The target was a glycoside hydrolase family protein from an unclassified Methylobacterium.

Target sequence: MLVKALGEFAGASVEKCITREILDPTYVAFLDLAYNIGSGAFCRSTVVRKFNAGDRRGACDALLLFNKAGGKVIPGLTARRERERALCLKGI

Starting minibinder sequence: MYSDEEAERIFSPVVKKLVREARARGENPSGTTFESEVDGRPVSIIILRNSSGSYDYLAFFNDSPPDPFLGEVEVQ

Folding the sequences together gives this model.
């Protein structure tokens, strides 16, 4: 149900690269990241690698890695990643 | 484009209204995507109730490239 509403945005198809059971809070957090960086970059990310390896907390923590633009930490990105991490942790 | 502060001001009341309407119908709003409208623009809002009793939500405008807003709200 959730997937259908968001799947209409072609760049946010995250379920194709997730290989373990995922709960809604974690899924929505991952979806928010994938919208921000693109599903290709998301699927190649440390977030997905850790999640698929069973390291769910490590995957949530890895969201924080995506806080830079042009090699600089951007406060707005950091704040967004912190909100995603908080939501992600609710589904582990 | 809305700033994070503007988006929260705009979406927070909409989410509260959707939650209250669902409760009035005896329904659980969690895990559902809602369709609504803000400033004449169609929006989709995903609402998740967390263990603290507040609600996380992801909201976005359907008529533009995805730039979702991730927020949290308490509903009385």
């Amino acid at each position: 149900m959730l997937v259908k509403a968001l799947g209409e945005f072609a760049g946010a198809s995250v379920e194709k690269c997730i290989t373990r059971e995922i709960l809604d809070p974690t899924y929505v957090a991952f979806l928010d990241l994938a919208y921000n960086i693109g599903s290709g970059a998301f699927c190649r990310s440390t977030v997905v690698r850790k999640f698929n390896a069973g390291d769910r907390r490590g995957a949530c923590d890895a969201l924080l890695l995506f806080n830079k633009a042009g090699g600089k930490v951007i406060p707005g990105l950091t704040a967004r990643r912190e909100r995603e991490r908080a939501l992600c942790l609710k589904g582990i | 484009m809305y700033s994070d502060e503007e988006a929260e001001r705009i979406f927070s009341p909409v989410v509260k209204k959707l939650v209250r309407e669902a409760r009035a119908r005896g329904e659980n709003p969690s895990g559902t995507t809602f369709e609504s409208e803000v400033d004449g623009r169609p929006v989709s809002i995903i609402i998740l109730r967390n263990s603290s009793g507040s609600y996380d939500y992801l909201a976005f405008f359907n008529d533009s490239p995805p730039d979702p807003f991730l927020g949290e709200v308490e509903v009385q």

All structures and binding effects described here were predicted by computer, not measured at the bench.

In the first round, Ile46→Met/Leu58→Val appeared to compromise predicted binding severely. On neighboring binder strands, Ile46 had rested against the target's Leu6, and Leu58 against its Val28 and Asp32. The variant had no reliable docked position. Flexible methionine or shorter valine may have loosened the fit, but their effects could not be separated.

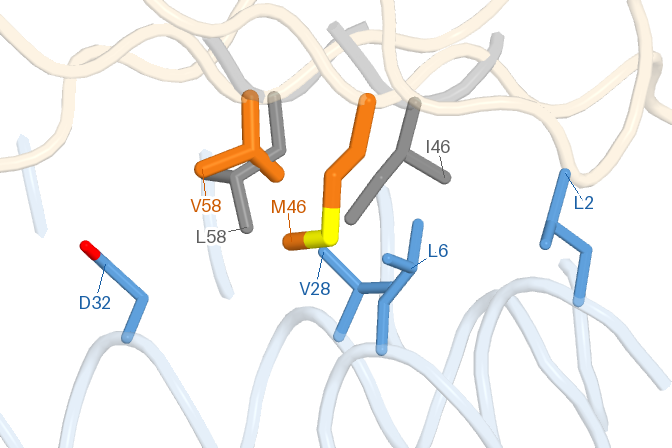
Ile46→Met/Leu58→Val, with old side chains in gray, new ones in orange, and target Leu2, Leu6, Val28 and Asp32 in blue. Dashes in these pictures mark polar contacts in a single prediction; some don't hold up in repeat predictions, and the text doesn't count them.

After Pro68→Thr, the binder showed a predicted gain in affinity, and the variant became the parent sequence. Pro68, on the fourth strand, had packed against target Tyr35 and hydrogen-bonded through its backbone to target Arg80. Threonine kept these contacts and added side-chain hydrogen bonds to the target's Asp32 and Arg80. Its hydroxyl, which proline lacks, probably suited this polar patch.

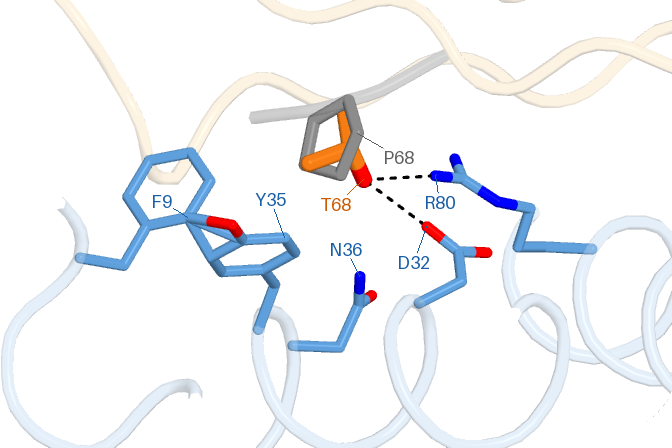
Pro68→Thr near target Asp32, Tyr35 and Arg80.

As a result of Phe69→Met/Leu70→Gln, much of the predicted affinity was lost, and no dependable complex emerged. Phe69 had only grazed target Arg80, whereas Leu70 had nestled against target Arg83, Glu84 and Leu87, with a backbone hydrogen bond to Arg83. Even charged residues offer nonpolar stems for packing, so polar glutamine may have fitted poorly, although Met69 could also have contributed.

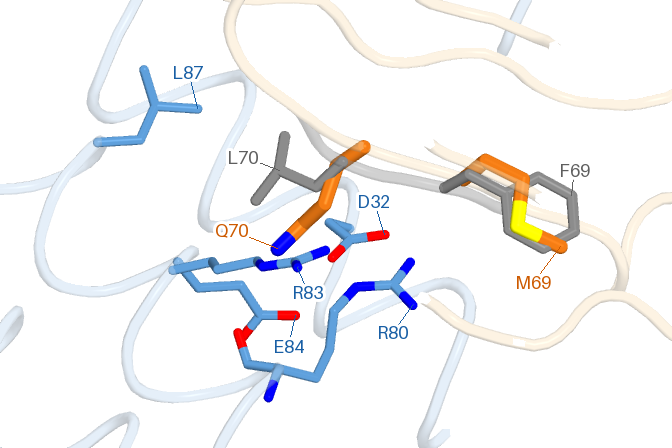
Phe69→Met/Leu70→Gln, overlaid on the parent's pose, near target Arg80, Arg83, Glu84 and Leu87.

In the modelling, Thr32→Lys appeared to be neutral and was not kept. Neither residue at this first-strand position held a lasting contact with the target. Elsewhere, binder Phe60 lost its packing against target Leu6 at no apparent cost.

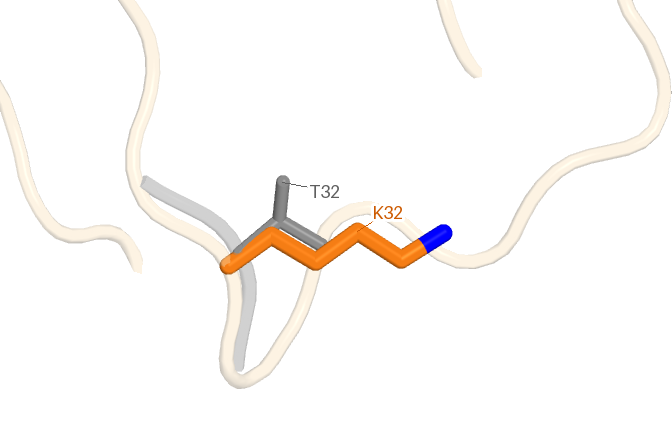
Thr32→Lys, with no target residue close enough to draw.

After Glu8→Lys, predicted affinity was level with that of the parent sequence, which stayed in place. This position in the binder's helix had no persistent target contact before or after, which may explain why reversing its charge mattered so little.

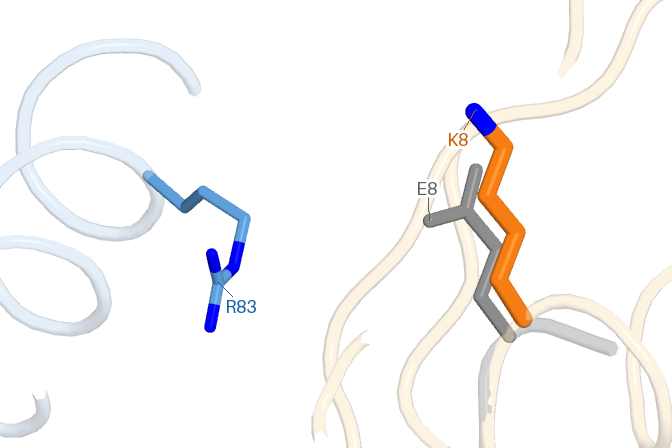
Glu8→Lys near target Arg83.

With Phe60→Arg, predicted affinity was neither gained nor lost, and the mutation was set aside. On the third strand, phenylalanine had touched target Leu6; arginine instead lay against the target's Phe9 and Tyr35 and hydrogen-bonded to Tyr35. Binder Ile46 picked up target Phe9, while binder Asp56 stopped packing against target Lys90. These exchanges may have balanced out.

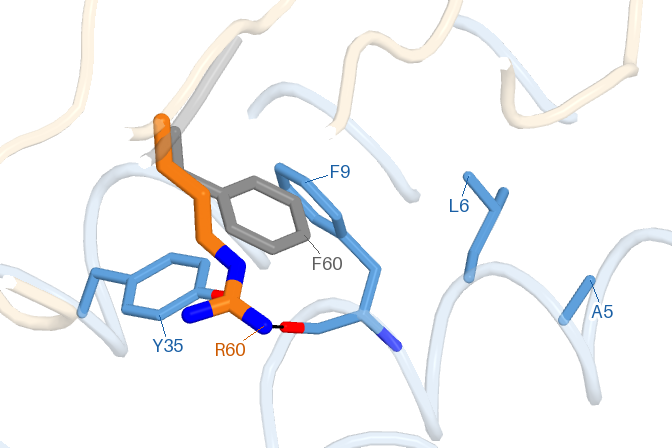
Phe60→Arg near target Leu6, Phe9 and Tyr35.

Glu72→Arg appeared to weaken computed binding drastically, leaving the binder without a convincing placement. Glu72, on the fourth strand, had formed a salt bridge with target Lys90. Arginine would replace that attraction with repulsion between positive charges, a likely cause of the loss.

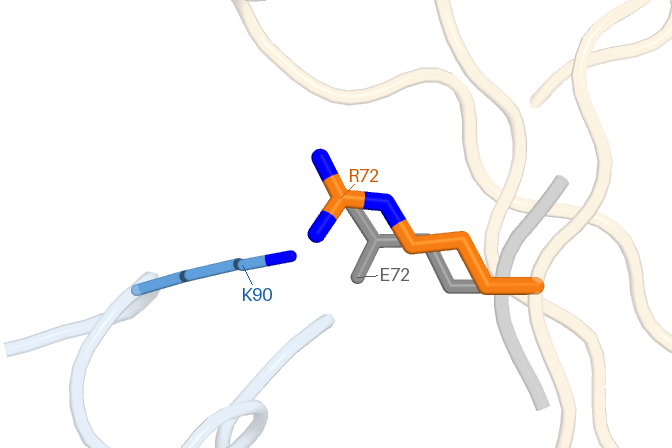
Glu72→Arg near target Lys90.

After Asp56→Asn/Leu58→Glu, the binder showed a large predicted loss relative to the parent sequence and could not be placed with confidence. Asp56 had packed against the target's Leu87 and Lys90 and formed a salt bridge with the lysine, which uncharged asparagine cannot do. Glutamate at 58 would put an acid beside the target's nonpolar Val28 and acidic Asp32. Either change could have been damaging.

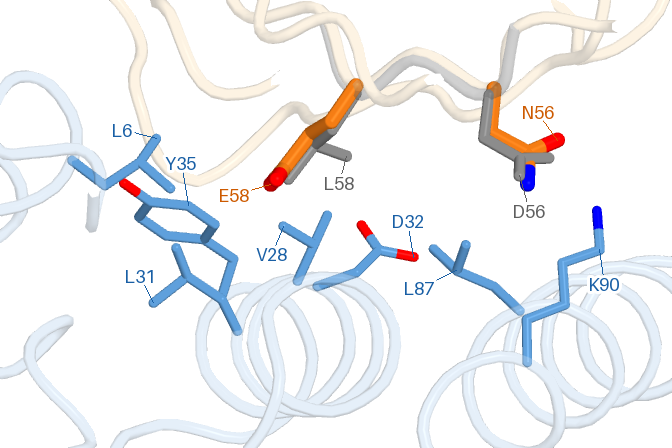
Asp56→Asn/Leu58→Glu, overlaid on the parent's pose, near target Val28, Asp32, Leu87 and Lys90.

As a result of Phe60→Arg/Leu70→Ile, predicted affinity rose, and both mutations entered the parent sequence. Arg60 again traded target Leu6 for packing and a hydrogen bond with target Tyr35. Ile70 preserved leucine's contacts and also reached target Asp32, although binder Thr68 lost a hydrogen bond to target Arg80. Because Arg60 alone had been neutral, the gain probably depended on isoleucine, by itself or together with arginine. Isoleucine branches close to the backbone, a shape that suits strands and may have filled this site better.

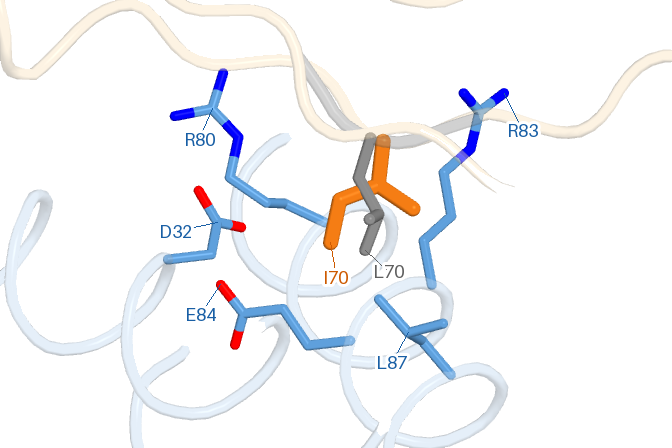
Leu70→Ile near target Asp32, Arg83, Glu84 and Leu87.

Leu48→Met appeared to reduce modelled binding and was dropped. Leu48, on the second strand, had packed against the target's Asp24 and Val28. Methionine kept these contacts and added target Leu87, so the contacts alone did not explain the decline. Leucine's compact, branched shape may simply have fitted better.

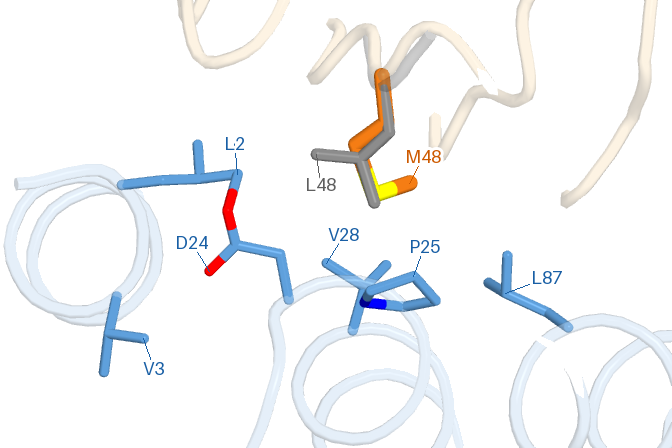
Leu48→Met near target Asp24, Val28 and Leu87.

After Thr33→Val/Leu48→Lys, predicted affinity fell far below that of the parent sequence, with no trustworthy binding geometry. Thr33 had only brushed the target's Ala5 and Glu8. Lysine at 48 would bring a charge into the packing against target Val28, a plausible penalty despite the nearby target Asp24, though Val33 was not tested separately.

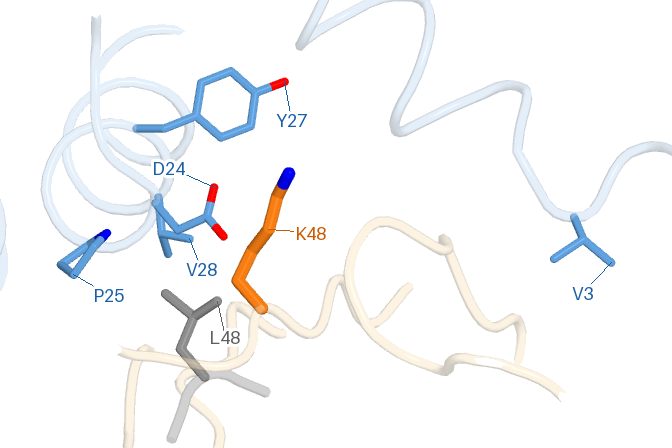
Leu48→Lys near target Asp24, Pro25 and Val28.

When Glu72→Arg was tried on the current parent sequence, predicted affinity was again largely lost, and the docking was uncertain. The mutations adopted since the earlier attempt evidently could not make up for removing the salt bridge to target Lys90.

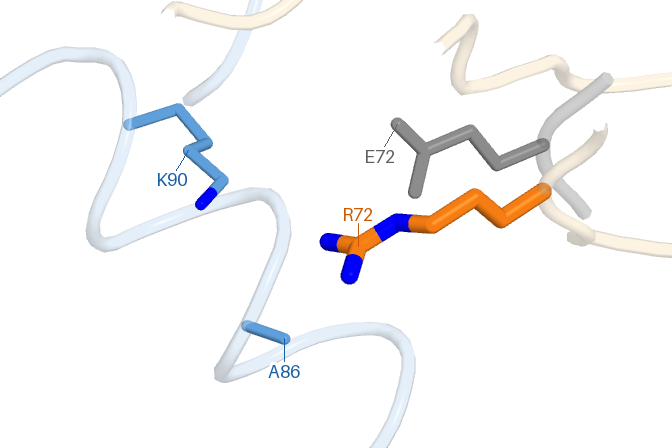
Glu72→Arg near target Ala86 and Lys90.

Ile45→Thr/Leu48→Arg appeared to impair predicted binding heavily and gave no credible complex. Ile45 had made no regular target contact, though threonine there might have unsettled the binder's own fold. Arginine, like lysine, replaced the leucine against target Asp24 and Val28 with a long, charged side chain, again suggesting a preference for nonpolar packing there.

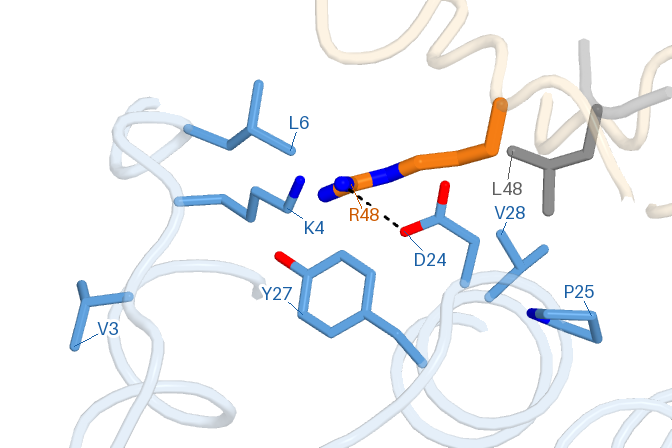
Leu48→Arg near target Asp24, Pro25 and Val28.

After Leu58→Arg/Glu72→Gln, the binder showed a steep predicted loss and no well-defined position on the target. Arginine might have paired with target Asp32, but it removed the leucine covering target Val28. Glutamine kept glutamate's size without the charge needed for the salt bridge to target Lys90. The blame could not be assigned to either alone.

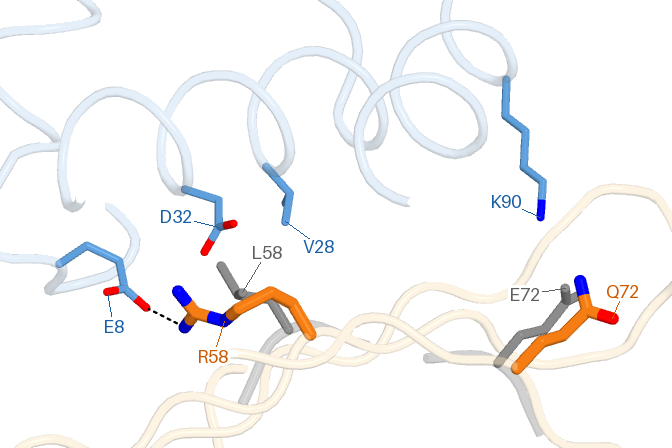
Leu58→Arg/Glu72→Gln near target Val28, Asp32 and Lys90.

With Gly31→Arg/Pro66→Glu, predicted affinity was essentially unchanged, and the parent sequence was retained. Where glycine had made no stable contact, Arg31 packed against the target's Leu6 and Asp24 and formed a salt bridge with Asp24. Binder Ile46 also gained target Val28. In the loop, position 66 went from skimming target Tyr35 and Asn36 to skimming Asn36 and Arg80. The new contacts brought no net benefit, perhaps because ordering a long side chain and shedding its water carry costs.

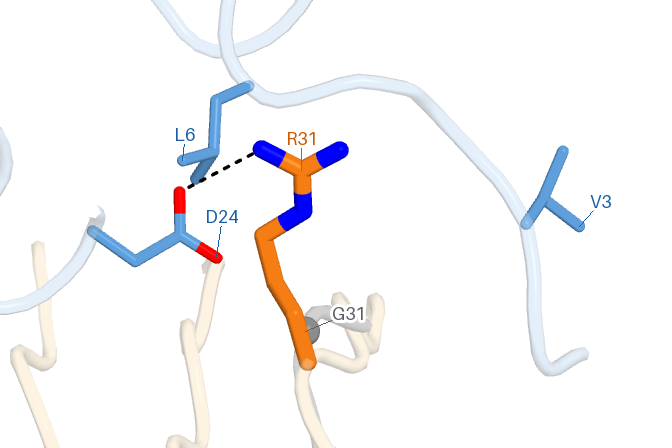
Gly31→Arg near target Val3, Leu6 and Asp24.

Ala7→Asn appeared to boost predicted binding and was carried forward. Neither residue at this helix position engaged the target consistently, so the effect was presumably indirect. Binder Pro66 gained a backbone hydrogen bond to target Arg80, and Thr68 recovered its hydrogen bond to the same residue. Binder Phe69 settled against target Arg83, while a salt bridge that binder Glu8 had by then formed with Arg83 disappeared.

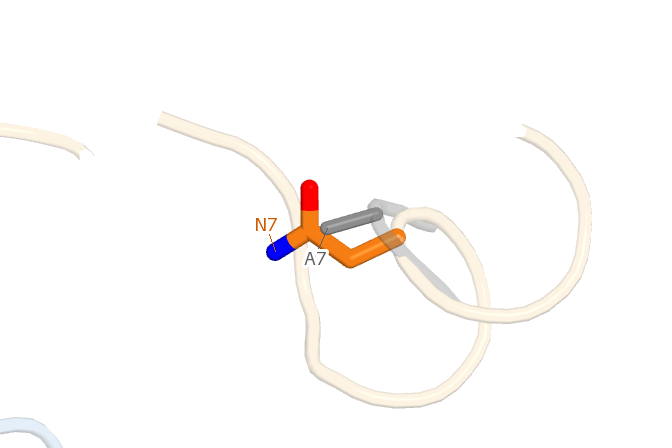
Ala7→Asn, with no target residue close enough to draw.

After Lys17→Glu/Phe34→Tyr, the binder showed a predicted gain over the parent sequence, and both mutations were kept. Neither position, one in the helix and one on the first strand, touched the target steadily before or after. The contacts offered no explanation, and neither mutation could be credited individually.

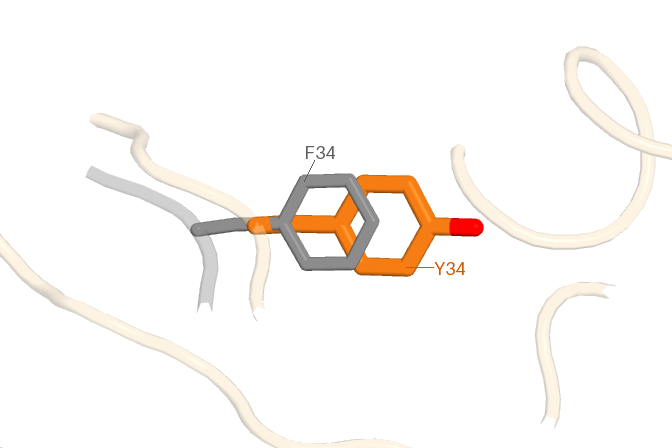
Phe34→Tyr, with no target residue close enough to draw.

As a result of Pro66→Ser/Thr68→Pro, predicted affinity dropped sharply. Ser66 lacked Pro66's backbone hydrogen bond to target Arg80 and only glanced off target Tyr35. Pro68 still packed against Tyr35 and bonded to Arg80 through its backbone, but threonine's side-chain bonds to target Asp32 and Arg80 were gone. Binder Asp67 gained packing and a hydrogen bond with target Asn36, evidently too little to compensate. The result agreed with the earlier benefit of Thr68, although Ser66 may have added to the loss.

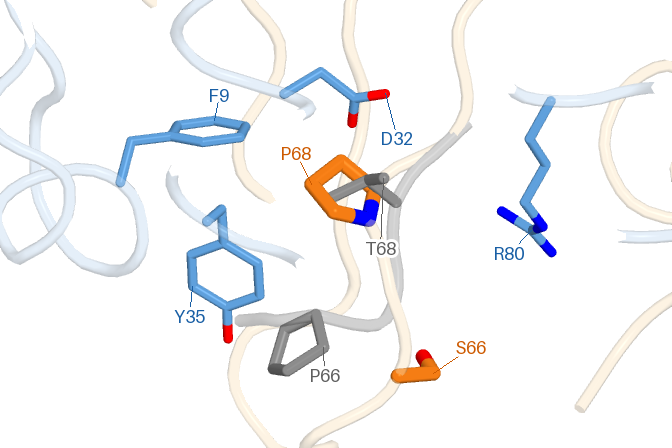
Pro66→Ser/Thr68→Pro near target Asp32, Tyr35 and Arg80.

The best design therefore carried Ala7→Asn/Lys17→Glu/Phe34→Tyr/Phe60→Arg/Pro68→Thr/Leu70→Ile. It was predicted to bind far better than the starting design, with a confidently modelled interface.

Final sequence: MYSDEENERIFSPVVKELVREARARGENPSGTTYESEVDGRPVSIIILRNSSGSYDYLARFNDSPPDTFIGEVEVQ

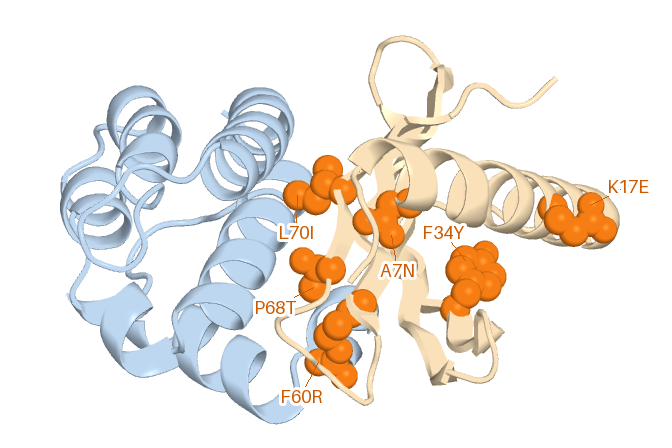
The final complex, with the target in pale blue, the binder in pale orange, and side chains that differ from the start as orange spheres.

Overall, the predictions favored a binder that laid branched, nonpolar side chains across the target's helices: Ile46 against Leu6 and Val28, Leu48 against Asp24, Pro25 and Val28, Leu58 against Val28, Asp32 and Tyr35, and Ile70 against Asp32, Arg83, Glu84 and Leu87. Around these, they favored a small hydroxyl-bearing residue at binder position 68 for target Asp32 and Arg80, and acids at 56 and 72 for target Lys90. Binder Pro66 supported the interface at target Arg80, as did binder Asp4 and Phe69 at target Arg83, while position 60 accepted either phenylalanine or arginine.

The clearest changes to avoid were a positive charge at binder position 72 and, less severely, methionine at 48. Charges at 48 or 58, glutamine at 70 and removal of the acid at 56 were also disfavored, though only in paired mutations. Extra contacts did not by themselves ensure better predicted binding, and some gains came from positions with no steady contact at all.